Scientist: The target is the beta subunit of an aromatic-ring-hydroxylating dioxygenase from Pseudomonadota.

Target sequence: MTADHTRVCDLLAEYGALIDLGKFYEWLDLFAEDCRYQILPRENFDRGLPAALVYCDSRAMLEDRIRALREANKYNIHTDRHVIGLPRILDDGLAVEAPFAVYQTDQEGETRLFATGLYRDQLEISGPRLKIRDKLILLDTFAIPSLLATPL

Our starting binder is a 63-residue miniprotein: GQYRELIPSKEVYEEFVKSGKLEKYNLVKLYESKKSDTVVLRVLVKDLDEVIKIYEEFKKELN

Structure prediction before any mutation:
Amino acid sequence: MTADHTRVCDLLAEYGALIDLGKFYEWLDLFAEDCRYQILPRENFDRGLPAALVYCDSRAMLEDRIRALREANKYNIHTDRHVIGLPRILDDGLAVEAPFAVYQTDQEGETRLFATGLYRDQLEISGPRLKIRDKLILLDTFAIPSLLATPL
Amino acid sequence: GQYRELIPSKEVYEEFVKSGKLEKYNLVKLYESKKSDTVVLRVLVKDLDEVIKIYEEFKKELN
């Protein structure tokens, strides 16, 4: 494993962990200030449709969306678990693909598969750190019960 | 989900406004980006195909 591969794996592990722990401001810090974050159903992506499930074109916009999500979900208690697969690293180590799944467990202990898909990320080097410049979440799950439950 | 987000240019968004299509389809402006000169519009999934058709027509009219 190269040093670049290790740094990418650490970033993705931190990404999933911060969401699952509800540490959303620390999660936001993984993104470049001038980032893009998109959740696209696979059908939309394959058809080239000008529509997304969620579209953000900056870290500030993403923060606003997360704040709204948390307010909407404050009475919908659940535990999230990201399972992120080994990344494929392309080009100079800054284009990354990784499969993912998110499981949700409700207050009665019932666990459901919430979402599956593929991350397609463009990273950037920011001093000693890797930051996410572009996160495209290609979603295989077309019938998500509630997209407002968690960031992906 | 019940909604999708359409991302027209501000110029195309203004065509939705002046044509009355925002009200007809209950399109909600969620965000305006000066960075990309775009508007994020919330669209009901049931209306998405029709709204995309209108969107493409406005794009053609504007070049």
């Amino acid at each position: 494993m190269t040093a670049d591969h290790t740094r990418v794996c650490d970033l993705l592990a931190e990404y999933g962990a911060l969401i699952d722990l509800g540490k959303f401001y620390e999660w936001l810090d993984l993104f470049a200030e001038d980032c893009r974050y998109q959740i696209l159903p696979r059908e939309n992506f394959d058809r080239g449709l000008p529509a997304a499930l969620v579209y953000c074109d900056s870290r500030a916009m993403l923060e606003d969306r997360i704040r709204a999500l948390r307010e909407a979900n404050k009475y919908n208690i659940h535990t999230d678990r990201h399972v992120i697969g080994l990344p494929r690293i392309l080009d100079d180590g800054l284009a990354v693909e990784a499969p993912f799944a998110v499981y949700q467990t409700d207050q009665e202990g019932e666990t459901r598969l919430f979402a599956t898909g593929l991350y397609r990320d463009q990273l950037e080097i920011s001093g000693p750190r890797l930051k996410i410049r572009d996160k495209l979440i290609l979603l295989d799950t077309f019938a998500i019960p509630s997209l407002l439950a968690t960031p992906l | 989900g019940q909604y999708r987000e359409l991302i027209p240019s501000k110029e195309v968004y203004e065509e939705f406004v002046k044509s009355g299509k925002l009200e007809k389809y209950n399109l909600v402006k969620l965000y305006e980006s000066k960075k990309s000169d775009t508007v994020v519009l919330r669209v009901l999934v049931k209306d998405l195909d029709e709204v995309i058709k209108i969107y493409e027509e406005f794009k053609k009219e504007l070049n």

Where does it sit?

Colleague: Its first strand pairs with the target's strand at Ala52, in a site running from Leu49 to Asp57 and flanked by Asp34, Pro41, Met61 and Arg65. All structures and outcomes here are predictions, with no measured affinities behind them.

Scientist: What does Ser33→Glu/Lys35→Asp do in the binder's loop?

Colleague: It underperforms in silico, with no reliable binding pose. Ser33 and Lys35 hydrogen-bond to the target's Asp57, and Lys35 forms a salt bridge with its Asp34. The new carboxylates are probably repelled there. The starting binder remains the parent.

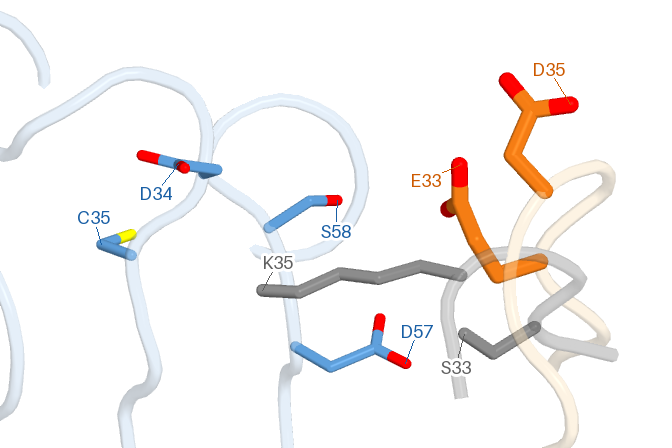
Ser33→Glu/Lys35→Asp near the target's Asp34 and Asp57, with old side chains gray, new ones orange and target residues blue. Throughout, dashed lines are the polar contacts of just the one model drawn; only those that persist from model to model count as bonds in the text.

Scientist: And Arg4→Met/Ile7→Phe, in and just after the first strand?

Colleague: That is a predicted gain, giving a new parent. Arg4 lies against the target's Pro41 and Leu53; methionine keeps Pro41 and reaches Ala51, Ala52 and Phe142. Ile7 packs only on the target's Tyr55, whereas phenylalanine adds Leu40, Pro50 and Ala51, plus a backbone hydrogen bond to Pro50. Both plausibly cover this nonpolar surface better.

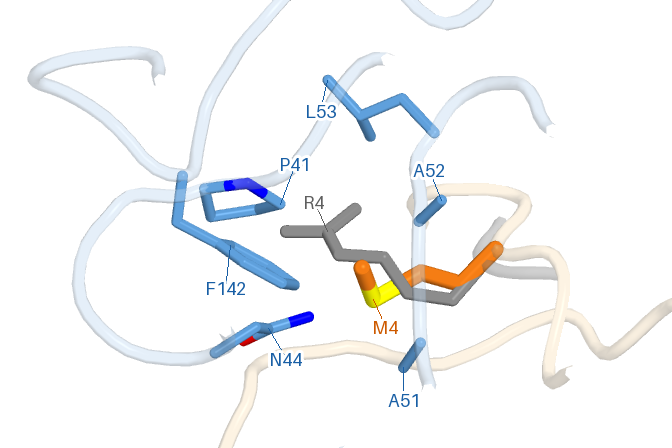
Arg4→Met beside the target's Pro41, Ala51, Ala52 and Leu53.

Scientist: What about Val45→Lys/Glu61→Lys in the third helix?

Colleague: It outperforms the parent in silico and replaces it. Position 45 trades a glancing contact with the target's Phe142 for one with Ile144, and position 61 has no lasting contact either way. The contacts don't explain the result.

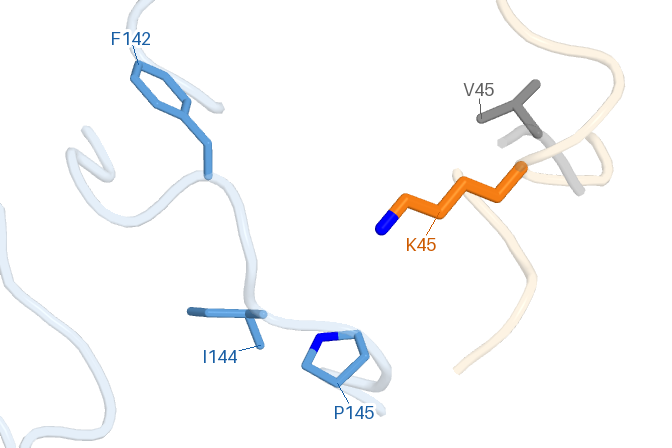
Val45→Lys near the target's Phe142 and Ile144.

Scientist: Suppose we combine loop and helix replacements, Lys34→Leu/Lys45→Tyr?

Colleague: The pair is expected to reduce affinity. Tyrosine packs more fully on the target's Ile144, but leucine loses Lys34's light touch on its Asp57. Removing positive charge near that acidic patch may be the cost.

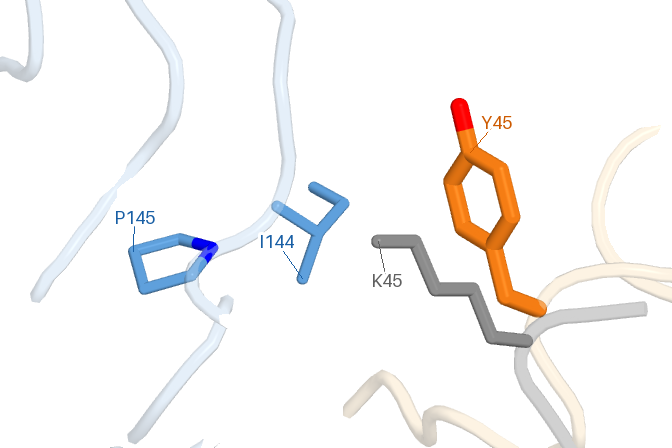
Lys45→Tyr beside the target's Ile144 and Pro145.

Scientist: How does Glu5→Met fare in the first strand?

Colleague: It is a predicted loss. Methionine keeps the backbone pairing with the target's Ala52 and packs on Val54 and Tyr55. However, it gives up glutamate's salt bridge with Arg65 and hydrogen bond to the Tyr55 backbone, and nonpolar contact apparently cannot compensate.

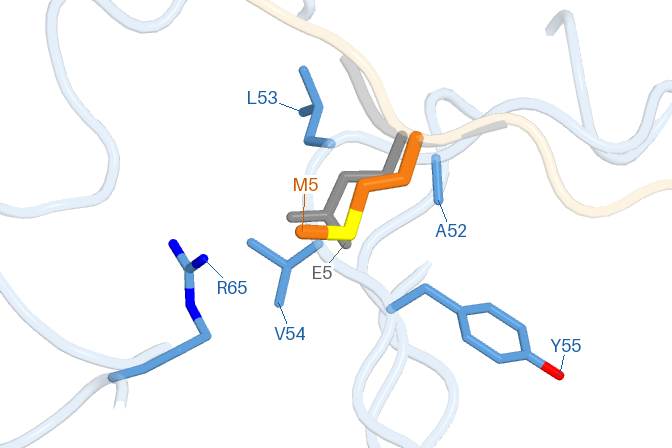
Glu5→Met among the target's Val54, Tyr55 and Arg65.

Scientist: And Thr38→Lys/Leu48→Ile, in the loop and third helix?

Colleague: This design is expected to enhance affinity and becomes the parent. Lys38 grazes the target's Tyr55, where threonine has no regular contact, and position 48 still just brushes its Ala51. The binder's Ile52 now packs on Ala51, so the helix may sit better, though neither replacement can be credited alone.

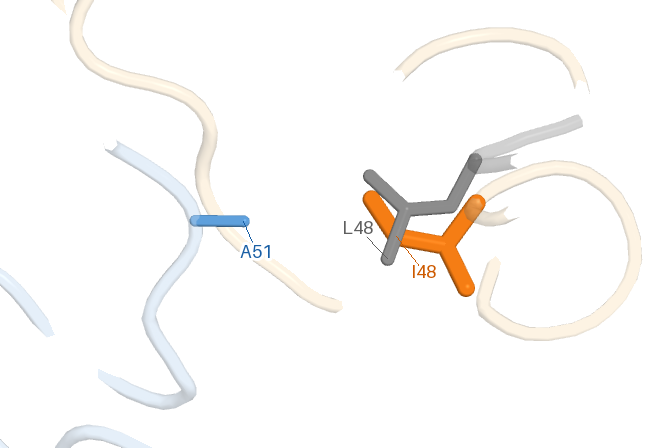
Leu48→Ile near the target's Ala51.

Scientist: What happens with Leu6→Ile/Lys35→Gln, in the first strand and loop?

Colleague: It underperforms badly in silico. Isoleucine keeps the target's Ala51 but loses Pro50. Lys35 hydrogen-bonds to the backbone of the target's Asp34, Cys35 and Asp57, while glutamine merely rests against Asp34. A lysine's amino group probably suits those backbone oxygens better, but either replacement could contribute.

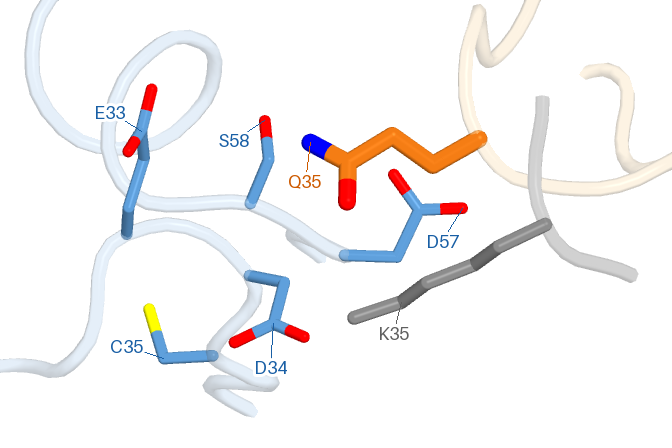
Lys35→Gln near the target's Asp34, Cys35 and Asp57.

Scientist: Then Glu5→Arg?

Colleague: A large predicted loss follows. The backbone pairing survives, but the salt bridge with the target's Arg65 goes, as do the hydrogen bonds from the binder's Glu5 and Tyr31 to the target's Tyr55 backbone. Positive charge near Arg65 is likely unfavorable.

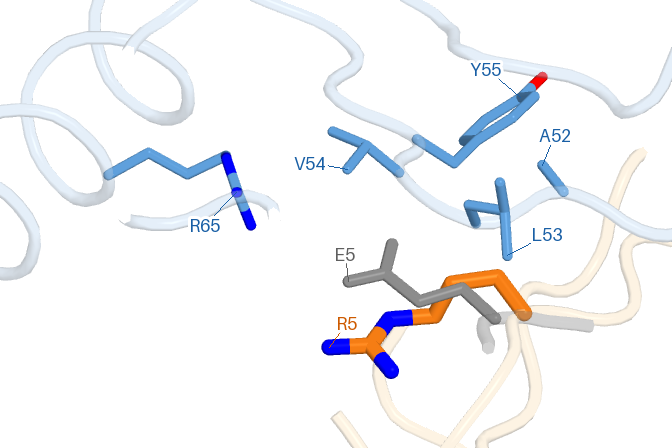
Glu5→Arg near the target's Tyr55 and Arg65.

Scientist: What of Met4→Tyr/Phe7→Ile?

Colleague: These are expected to reduce affinity sharply. Tyrosine reaches the target's Phe142 but abandons Pro41 and Ala52. Isoleucine retains the backbone bond to the target's Pro50, yet packs only on Tyr55, losing the ring's broad coverage. The binder's Tyr31 also loses its hydrogen bonds.

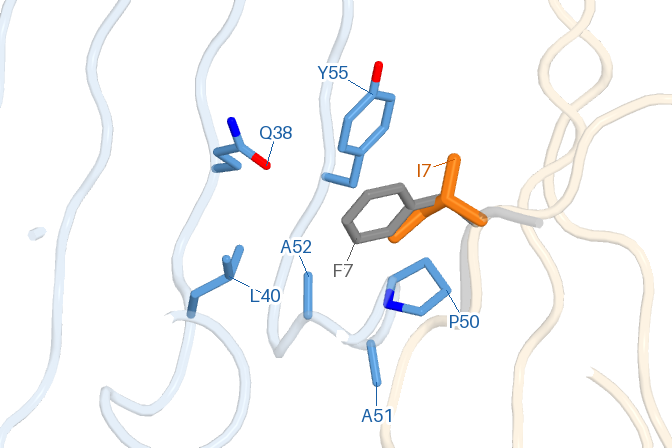
Phe7→Ile among the target's Pro50, Ala51, Ala52 and Tyr55.

Scientist: And Gln2→Ile/Met4→Val, near the N-terminus?

Colleague: In silico, it underperforms. Position 2 makes no consistent contact before or after. Valine only skims the target's Ala52 and Leu53, and seems too short to reach Pro41 as methionine does.

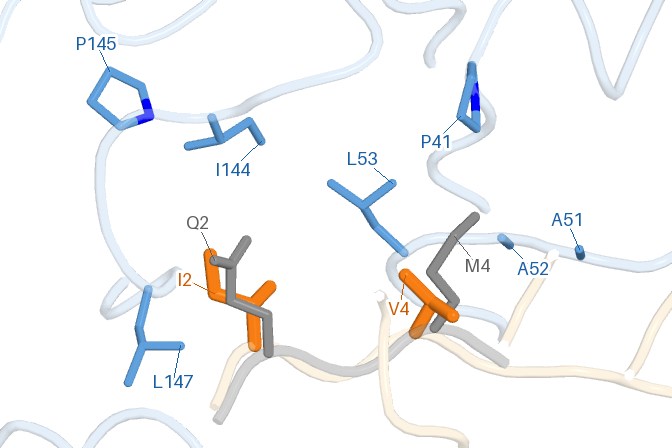
Gln2→Ile/Met4→Val with the target's Pro41, Ala52, Leu53 and Ile144.

Scientist: How about Phe7→Leu alone?

Colleague: The predicted loss is large. Leucine holds the target's Pro50 and Tyr55 but not Ala51 or Ala52, and the binder's Tyr31 again loses its hydrogen bonds. This isolates position 7: hydrophobicity alone appears insufficient without the ring's size and shape.

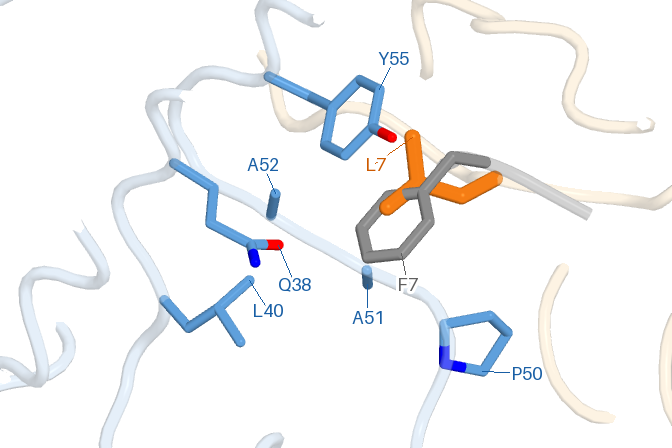
Phe7→Leu among the target's Pro50, Ala51, Ala52 and Tyr55.

Scientist: What does Met4→Ile/Glu5→Met give?

Colleague: It greatly underperforms the parent in silico. Isoleucine keeps the target's Ala51 but loses Pro41 and Ala52, and Met5 again forfeits the salt bridge with its Arg65. The two costs may add up.

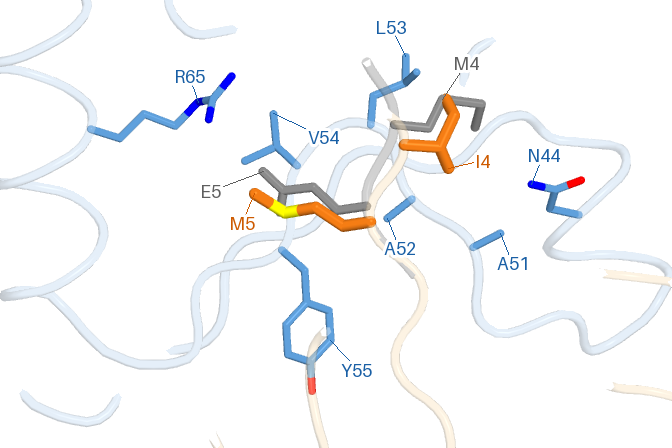
Met4→Ile/Glu5→Met near the target's Ala51, Ala52 and Arg65.

Scientist: And Glu56→Leu in the third helix?

Colleague: That brings a predicted gain and is carried forward. Both side chains pack on the target's Leu49, but leucine offers it a fully nonpolar partner, probably avoiding the cost of partly burying a charge.

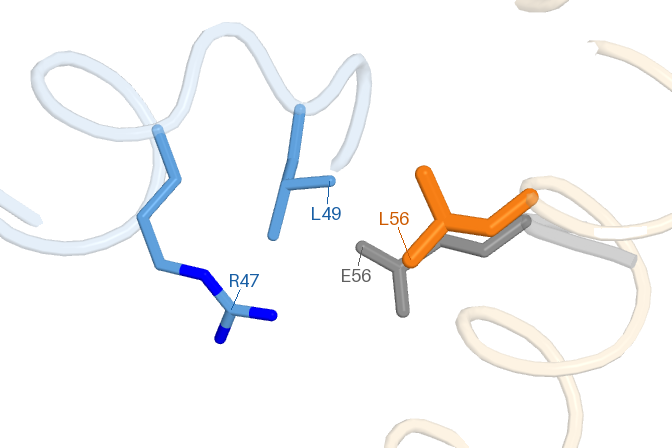
Glu56→Leu beside the target's Arg47 and Leu49.

Scientist: Does Leu56→Ile change anything?

Colleague: Predicted affinity is essentially unchanged, so leucine stays. Isoleucine also packs on the target's Leu49, suggesting that nonpolar character matters more here than branching.

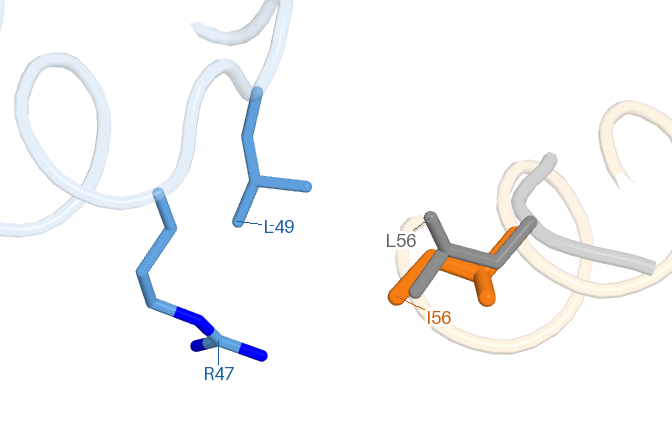
Leu56→Ile beside the target's Arg47 and Leu49.

Scientist: What about Leu6→Phe/Tyr31→Glu, in the first and second strands?

Colleague: It comes out about level in silico, and the parent stands. Phenylalanine keeps the target's Pro50 but loses Ala51. Glutamate still packs on the target's Met61, but drops tyrosine's hydrogen bonds to the Tyr55 and Asp57 backbone and approaches the like-charged Asp64. Small new contacts elsewhere don't clearly explain the tie.

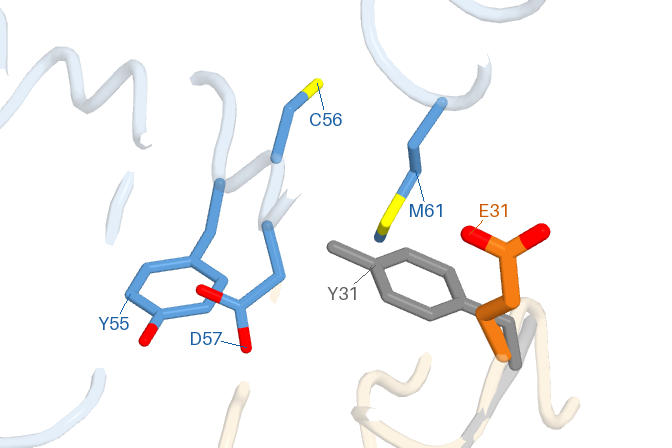
Tyr31→Glu near the target's Tyr55, Asp57 and Met61.

Scientist: And Met4→Leu/Phe7→Ile?

Colleague: Affinity is expected to fall steeply. Leucine shifts from the target's Pro41 and Ala52 to Leu53, while isoleucine loses Leu40, Ala51 and Ala52. That fits the earlier need for bulk at position 7, though both replacements may matter.

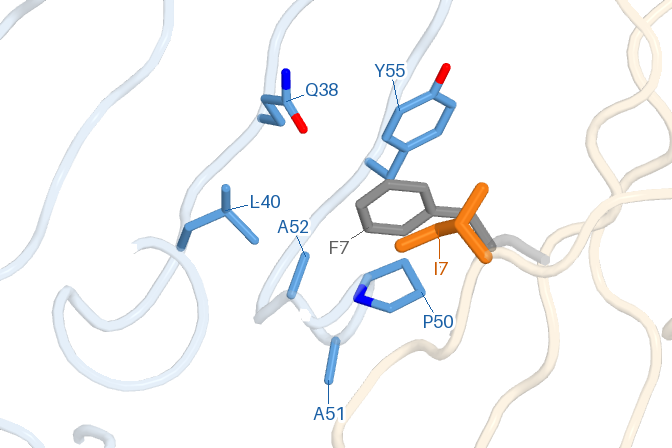
Phe7→Ile near the target's Leu40, Pro50, Ala51 and Tyr55.

Scientist: How does Leu6→Val/Leu30→Ile do, in those first two strands?

Colleague: This one is a predicted loss. Position 30 only grazes the target's Arg65 either way. Valine, like isoleucine at position 6 earlier, keeps the target's Ala51 but misses Pro50, so beta-branched side chains may lack the reach.

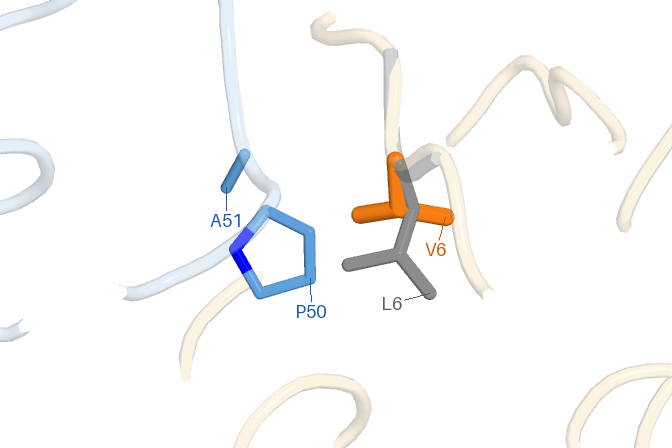
Leu6→Val beside the target's Pro50 and Ala51.

Scientist: And Ser33→Lys/Ile48→Trp, in the loop and third helix?

Colleague: It underperforms severely in silico, with no dependable pose. The parent's Ser33 hydrogen-bonds to the target's Asp57, and Ile48 sits just off its Ala51. Either larger side chain might crowd the interface, but without a pose that is conjecture.

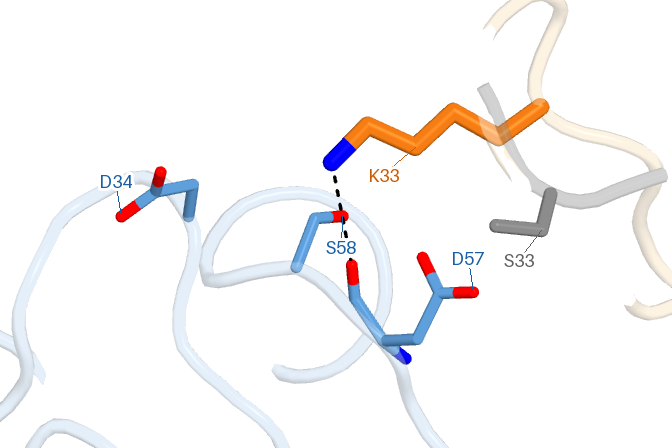
Ser33→Lys near the target's Asp34, Asp57 and Ser58.

Scientist: Which design is best overall?

Colleague: The one carrying Arg4→Met/Ile7→Phe/Thr38→Lys/Val45→Lys/Leu48→Ile/Glu56→Leu/Glu61→Lys. It far outperforms the start in silico, with a confidently modelled interface.

Its sequence: GQYMELFPSKEVYEEFVKSGKLEKYNLVKLYESKKSDKVVLRVLKKDIDEVIKIYLEFKKKLN

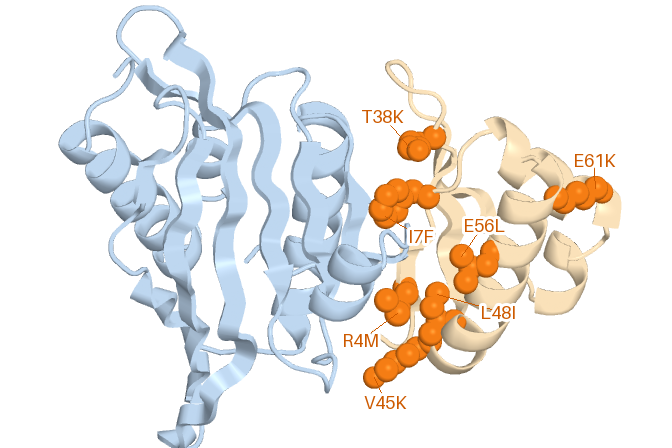
The final complex, with the target pale blue, the binder pale orange and side chains that differ from the start as orange spheres.

Scientist: So what does this target want from a binder?

Colleague: The predictions favor an interface built on binder positions 4 to 7. That means flexible methionine at 4 against the target's Pro41, glutamate at 5 for its Arg65, a side chain at 6 that reaches its Pro50, and phenylalanine at 7 spanning its Leu40, Pro50, Ala51, Ala52 and Tyr55. Binder position 56 favors leucine or isoleucine against the target's Leu49.

At the target's acidic patch, Asp34 and Asp57, they favor keeping the binder's Ser33 and Lys35, although neither is replaced alone. The binder's Tyr31 bonds nearby but appears replaceable, at least alongside Phe6.

They disfavor losing the negative charge at 5 or shrinking the side chain at 7. On the weaker evidence of paired replacements, they also disfavor beta-branching at 4 or 6, carboxylates at 33 and 35, and large side chains at 33 and 48.